The binder covers a largely helical face of acyl carrier protein from Colwellia, where exposed phenylalanines, methionines and leucines lie among polar and charged residues.

Target sequence: MLVKQTIINFIQEKTHSNDIDLEMSLFASIKSFDFMMLMLDLEQKFNIALPLEEAFELSTHNICQFITWVEKHAN

The starting design is a 79-residue minibinder that meets this face with its first and third helices: SEIEILRRAVKRQLEFLFMIAEKLGVDDREVIEIRRELERSPETEEDLRELARKGDDFFENTLLGPIEEYEARRRRRRQ

This is the structural model for those sequences.
Amino acid sequence: MLVKQTIINFIQEKTHSNDIDLEMSLFASIKSFDFMMLMLDLEQKFNIALPLEEAFELSTHNICQFITWVEKHAN
Amino acid sequence: SEIEILRRAVKRQLEFLFMIAEKLGVDDREVIEIRRELERSPETEEDLRELARKGDDFFENTLLGPIEEYEARRRRRRQ
């Protein structure tokens, strides 16, 4: 399954934009409610657990690093 | 059900925000009020969406500043 595509599609839908800057943080891109919807969607779709404290630490980096983190949990 | 998914998302959203507030030492009356509203277990979609909006406003208006300060400290320590 494509974790990266799932995350990018979600952000595109919430921002109504096809042009996503992977160097921006998720906090700059989407609202906290939508971030948690993304987390729940990823956990269900890929049958994984994503700890909230790790999610916070990585969300202050960039979308690219968030994608890599989720991919690590999915494999 | 759709309302159960919404309830889970709102609960998870607010737990995330409470964790951040505690980690960063944010002591705000709004945190107390939002926590009490969650404890009352809102049952309608309208009430759940209103609570999510309060969470988003709290994040944007109160937590982002301290988060940016926290991030700046981390960058200084890495240097």

All structures and binding outcomes here are computational estimates, and none has been measured. Each design makes mutations in the incumbent, the best binder so far.

## Design 1

Q: The binder's Gln13 hydrogen-bonds to target Ser32, and its Tyr70 touches target Phe56 and hydrogen-bonds to Glu57. What follows from Gln13→Ser with Tyr70→Ile?

A: Computed binding goes down sharply. Ser13 keeps touching target Phe33 and Met36 but loses Ser32, while Ile70 has no steady contact. Both shorter side chains probably fall short of their partners.

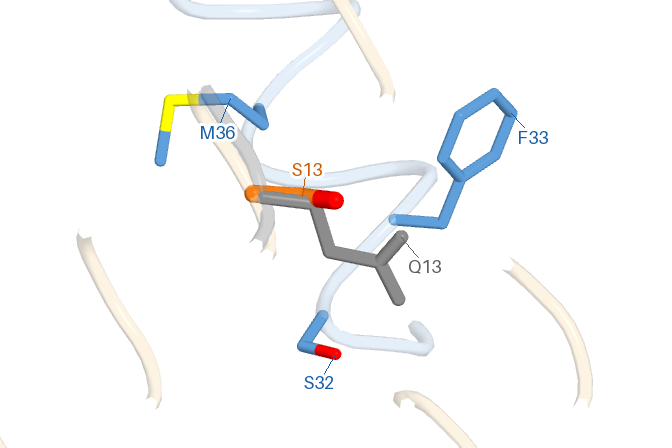
Gln13→Ser beside target Ser32, Phe33 and Met36, with the old side chain gray, the new one orange and target residues blue. Here and below, any dashes link polar atoms that lie close in one sampled model; the text goes by what most predictions agree on, which may be fewer bonds.

## Design 2

Q: Ala52 rests against target Phe33, and Ile67 against target Phe27 and Phe56. How do Ala52→Trp and Ile67→Glu fare?

A: This is a far poorer predicted binder, with no reliable placement on the target. Tryptophan may crowd the interface, or glutamate may bring a charge against aromatic rings.

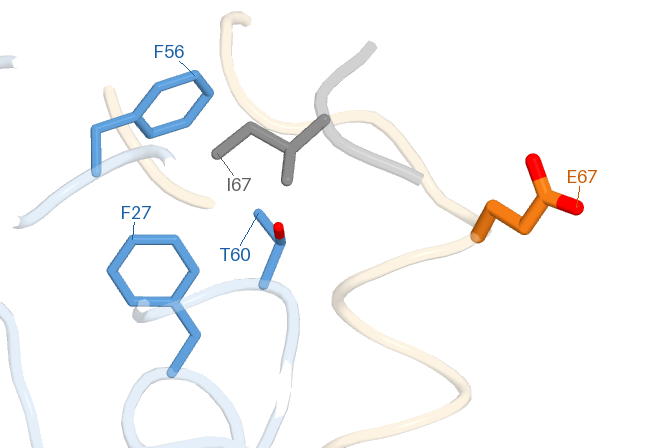
Ile67→Glu, overlaid on the incumbent's pose, with target Phe27, Phe56 and Thr60.

## Design 3

Q: Arg12 touches target Met36 and Leu52, forms a salt bridge with Glu43 and bonds to Leu50's backbone. Met19 lies against target Leu52, Glu53 and Phe56. What about Arg12→Glu with Met19→Glu?

A: Computed binding goes down. Glu12 retains only target Met36, and Glu19 just grazes Leu52. Negative charges likely suit this acidic, partly oily region poorly.

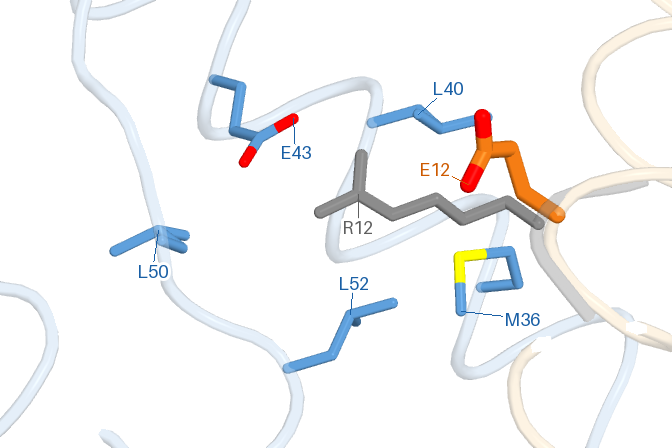
Arg12→Glu with target Met36, Glu43, Leu50 and Leu52.

## Design 4

Q: Arg12 pairs with target Glu43, while Phe16 nestles among target Phe27, Phe35, Met36, Leu52 and Phe56. What do Arg12→Lys and Phe16→Tyr do?

A: Predicted binding holds about level, and the incumbent stays. Lys12 keeps the salt bridge and Tyr16 keeps the same neighbours, so preserving charge and ring shape seems sufficient.

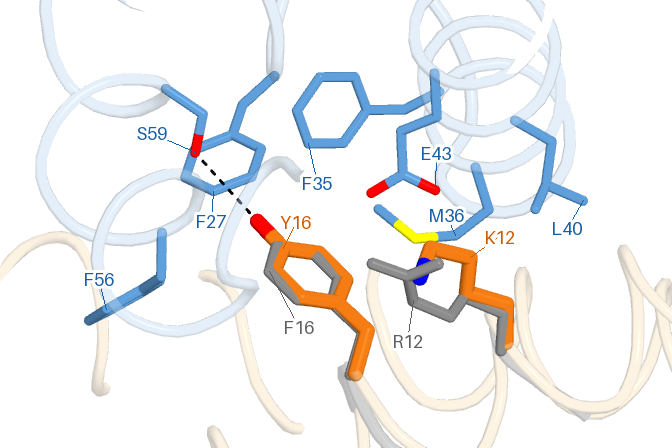
Phe16→Tyr and Arg12→Lys with target Phe27, Phe35, Met36, Glu43 and Phe56.

## Design 5

Q: Asp56 touches target Lys31 and hydrogen-bonds to Ser32 and the backbone of Ser32 and Phe33. Leu64 brushes target Phe27. How does Asp56→Leu with Leu64→Ile compare?

A: Computed binding goes down steeply, and no trustworthy pose emerges. Leucine's side chain cannot hydrogen-bond, which makes position 56 the likelier cause.

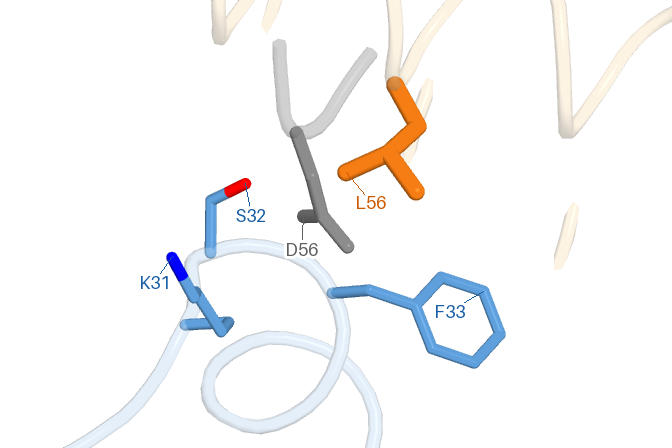
Asp56→Leu with target Lys31, Ser32 and Phe33.

## Design 6

Q: Lys23 lies on target Phe56 and pairs with Glu57, while Asp56 bonds to target Ser32 and Phe33. What comes of Lys23→Tyr and Asp56→Gln?

A: The result is a much poorer predicted binder. Tyr23 keeps target Phe56 without the salt bridge, Gln56 loses the Phe33 backbone bond, and binder Ile67 leaves target Phe27. Glutamine may be too long for this site, though either mutation could contribute.

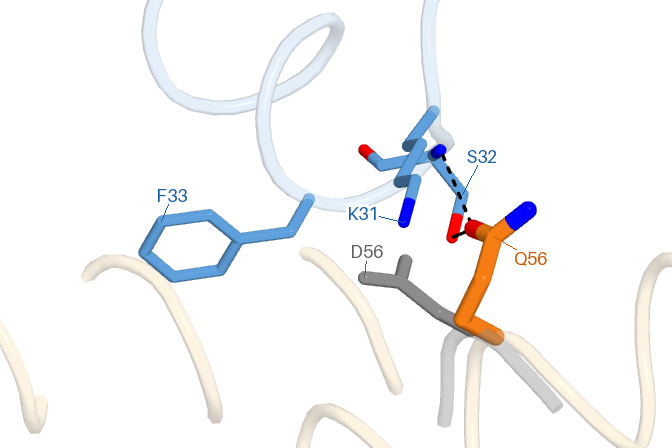
Asp56→Gln with target Lys31, Ser32 and Phe33.

## Design 7

Q: Arg12 bonds to target Glu43 and Leu50, and Gln13 to target Ser32. What is the effect of Arg12→Leu with Gln13→Met?

A: Down goes computed binding. Leu12 touches target Met36 and Leu40, and Met13 touches Phe33 and Met36, but the polar links vanish. Oily contact apparently fails to make up for them.

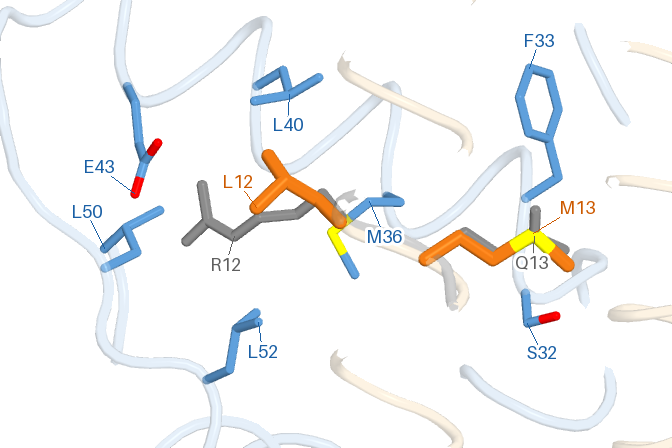
Arg12→Leu and Gln13→Met with target Ser32, Phe33, Met36, Leu40 and Glu43.

## Design 8

Q: Ala9 sits against target Phe33 and Met37. Arg74 pairs with target Glu57 and hydrogen-bonds to Thr60 and His61. Where do Ala9→Ser and Arg74→Glu lead?

A: They give a poorer predicted binder. Ser9 loses target Met37, and Glu74 makes no lasting contact. A hydroxyl may sit badly on the oily patch, and the share due to the charge reversal is unclear.

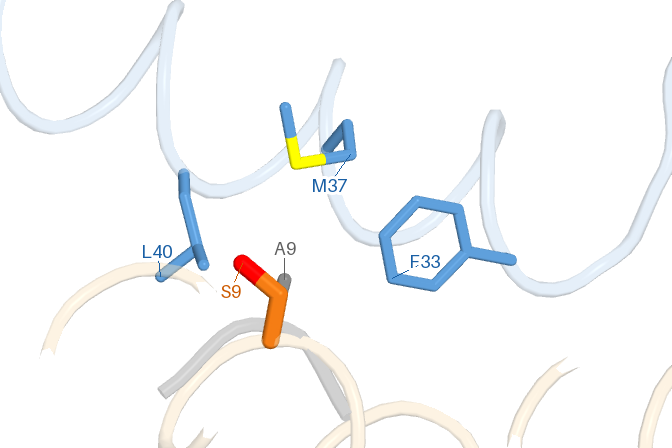
Ala9→Ser with target Phe33, Met37 and Leu40.

## Design 9

Q: Phe16 sits in the hydrophobic cluster around target Phe27 and Met36, and Asp56 bonds to target Ser32 and Phe33. How do Phe16→Val and Asp56→Tyr perform?

A: Computed binding goes far down, and the pose is uncertain. Valine probably underfills the cluster, while tyrosine is bulky for aspartate's site.

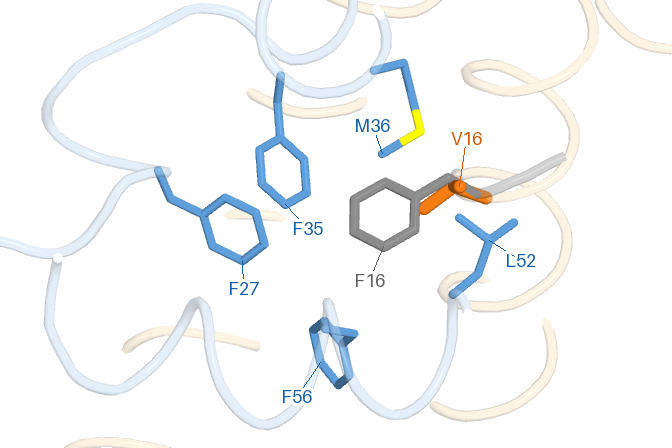
Phe16→Val, overlaid on the incumbent's pose, with target Phe27, Phe35, Met36, Leu52 and Phe56.

## Design 10

Q: Tyr70 contacts target Phe56 and Glu57, and Glu71 touches target Thr60. What happens with Tyr70→His and Glu71→Leu?

A: Computed binding is about unchanged, so the incumbent remains. His70 keeps target Phe56, Leu71 meets His61, and binder Lys23 gains target Glu53. A ring at 70 may matter more than its hydrogen bond to Glu57.

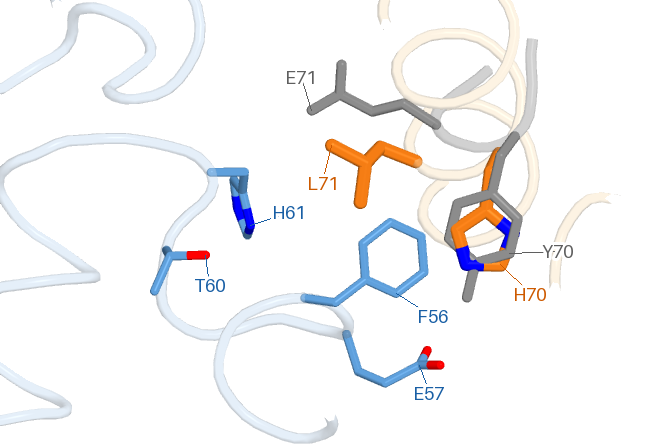
Tyr70→His and Glu71→Leu with target Phe56, Glu57, Thr60 and His61.

## Design 11

Q: Gln13 hydrogen-bonds to target Ser32, and Glu71 rests on target Thr60. What does Gln13→Met with Glu71→Ser yield?

A: It yields a poorer predicted binder. Met13 touches target Ser32, Phe33 and Met36 without the hydrogen bond, and Ser71 only skims His61. That bond is also missing in designs 1 and 7, suggesting it matters.

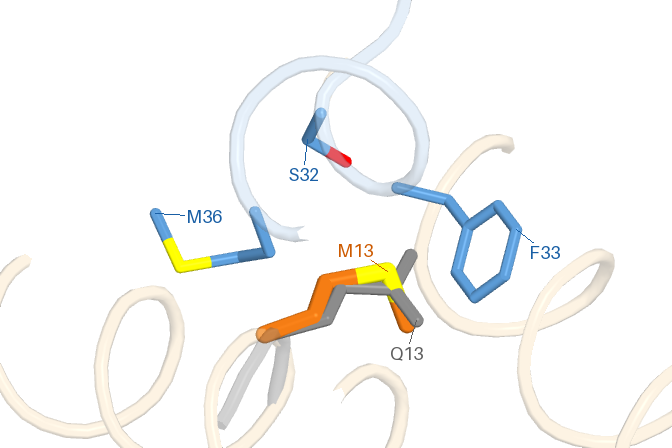
Gln13→Met with target Ser32, Phe33 and Met36.

## Design 12

Q: Gln13 and Asp56 both hydrogen-bond to target Ser32. How does the binder take Gln13→Leu and Asp56→Pro?

A: Computed binding goes down heavily, with no dependable pose. Neither new side chain can bond to the target's serine, and proline may also distort the binder's third helix.

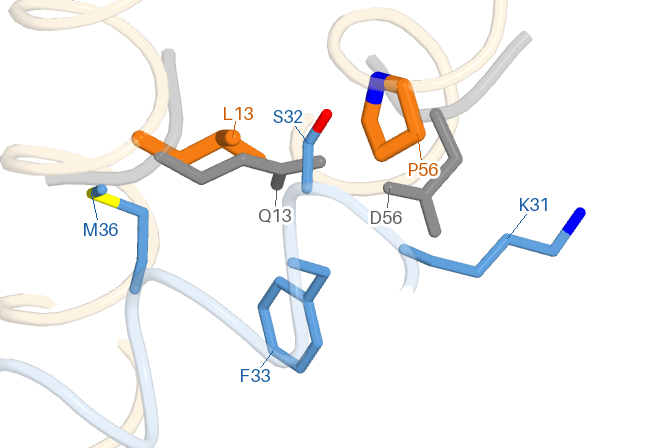
Gln13→Leu and Asp56→Pro with target Lys31, Ser32, Phe33 and Met36.

## Design 13

Q: Val10 touches target Phe33, while Asp47 has no steady target contact. What results from Val10→Leu and Asp47→Glu?

A: Computed binding goes up, and this design becomes the incumbent. Leu10 only grazes target Phe33, Glu47 still makes no steady contact, and binder Gln13 loses some packing. The contacts do not explain the gain, though both new residues generally favor helices more than the old.

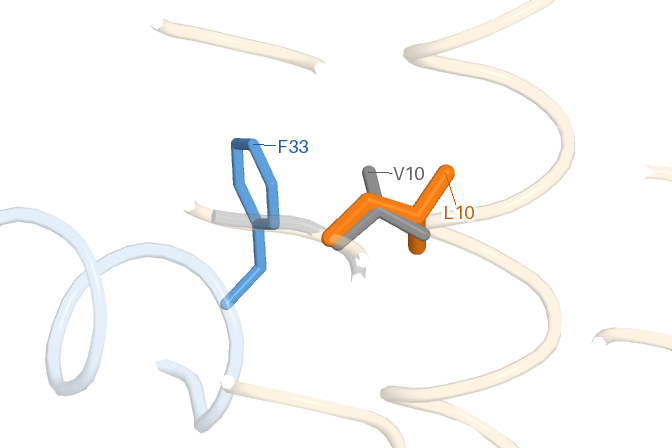
Val10→Leu with target Phe33.

## Design 14

Q: In the new incumbent, Ile5 touches target Met37, and Ala9 touches target Phe33 and Met37. What do Ile5→His and Ala9→Asn bring?

A: The design is a poorer predicted binder. His5 merely brushes target Leu40, although Asn9 adds bonds to the backbone of Phe33 and Met37. Elsewhere, some contacts form while binder Arg12 loses target Leu52. As in design 8, polar residues seem ill suited to this oily patch.

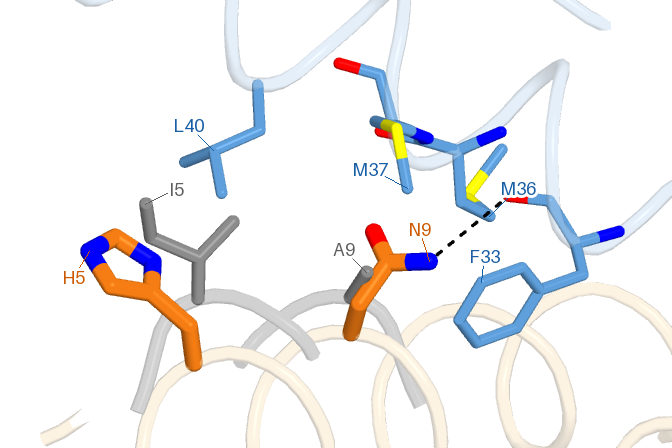
Ala9→Asn and Ile5→His with target Phe33, Met36, Met37 and Leu40.

## Design 15

Q: Asp56 bonds to target Ser32 and Phe33, and Arg74 pairs with target Glu57. How do Asp56→Asn and Arg74→Asp turn out?

A: Predicted binding stays much the same, as does the incumbent. Asn56 reproduces aspartate's contacts, suggesting that size and hydrogen bonding count more than charge. Asp74 loses the salt bridge, which appears dispensable, while binder Arg78 gains a bond to target His61.

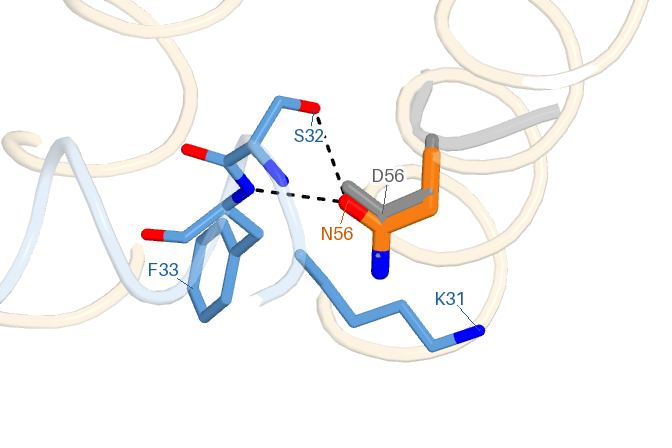
Asp56→Asn with target Lys31, Ser32 and Phe33.

## Design 16

Q: Arg12 touches target Met36, Leu40 and Leu52 and pairs with Glu43, while Glu15 grazes target Leu52. What follows from Arg12→Thr and Glu15→Asp?

A: Computed binding shows no clear change, and the incumbent stands. Thr12 keeps target Met36 and Leu52, Asp15 still grazes Leu52, and binder Arg8, Gln13 and Glu71 gain contacts. The salt bridge thus seems optional, and the declines in designs 3 and 7 may owe something to the accompanying mutations.

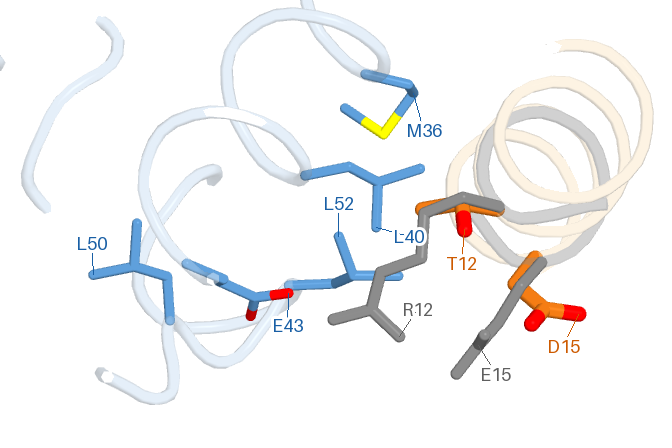
Arg12→Thr and Glu15→Asp with target Met36, Leu40, Glu43 and Leu52.

## Design 17

Q: Met19 lies against target Leu52, Glu53 and Phe56. Glu71 touches target Thr60, close to the like-charged Glu57. What about Met19→Tyr with Glu71→Phe?

A: This is a better predicted binder and becomes the incumbent. Tyr19 touches target Glu53 and Phe56, while Phe71 lies against Phe56, Glu57 and Thr60. Binder Phe16 trades target Phe35 for Ala55, Lys23 loses its salt bridge, and Ile67 leaves target Phe56. Aromatic packing and relief of repulsion plausibly outweigh those losses, though neither mutation is tested alone.

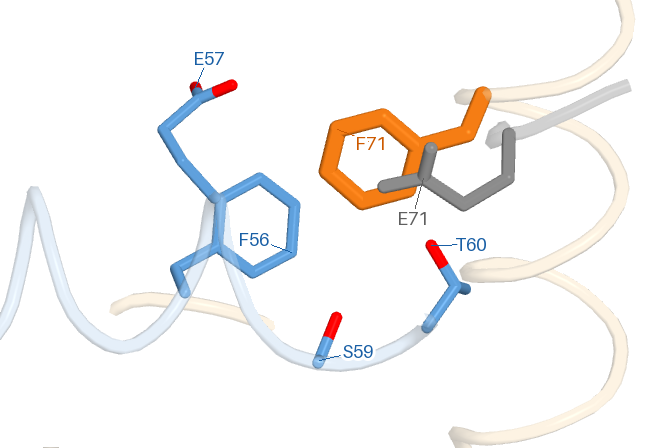
Glu71→Phe with target Phe56, Glu57, Ser59 and Thr60.

## The overall best

Design 17 carries Val10→Leu, Asp47→Glu, Met19→Tyr and Glu71→Phe. It is a far better predicted binder than the start, with a confidently modelled interface.

Final sequence: SEIEILRRALKRQLEFLFYIAEKLGVDDREVIEIRRELERSPETEEELRELARKGDDFFENTLLGPIEEYFARRRRRRQ

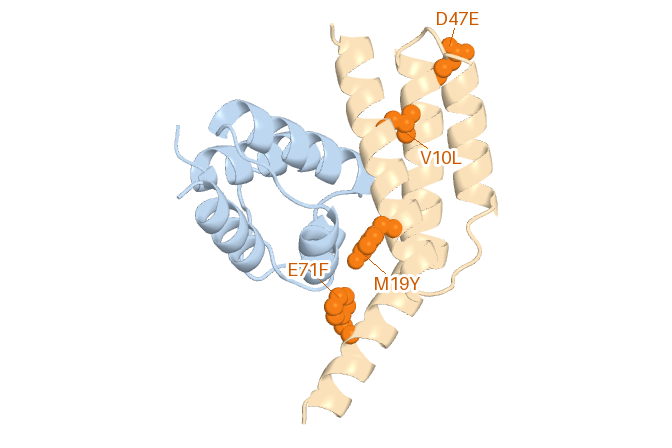
The final complex, with the target pale blue, the binder pale orange and side chains that differ from the start as orange spheres.

## What this target wants

Because the mutations come in pairs, preferences at single positions are inferences. The predictions favor aromatic cover for the target's hydrophobic face: phenylalanine or tyrosine at binder position 16, and rings at 19, 70 and 71 around target Phe56. Near target Phe33 and Met37, they favor nonpolar residues at binder positions 5 and 9, with small alanines at 9 and 52.

Around target Ser32, they favor well-fitted hydrogen bonds from glutamine at binder position 13 and aspartate or asparagine at 56. The salt bridges from binder positions 12, 23 and 74 appear negotiable.

The predictions argue against longer, oily or proline replacements at binder position 56, giving up glutamine at 13, losing the ring at 16 or 70, adding bulk at 52, and placing acids at 12, 19 or 67.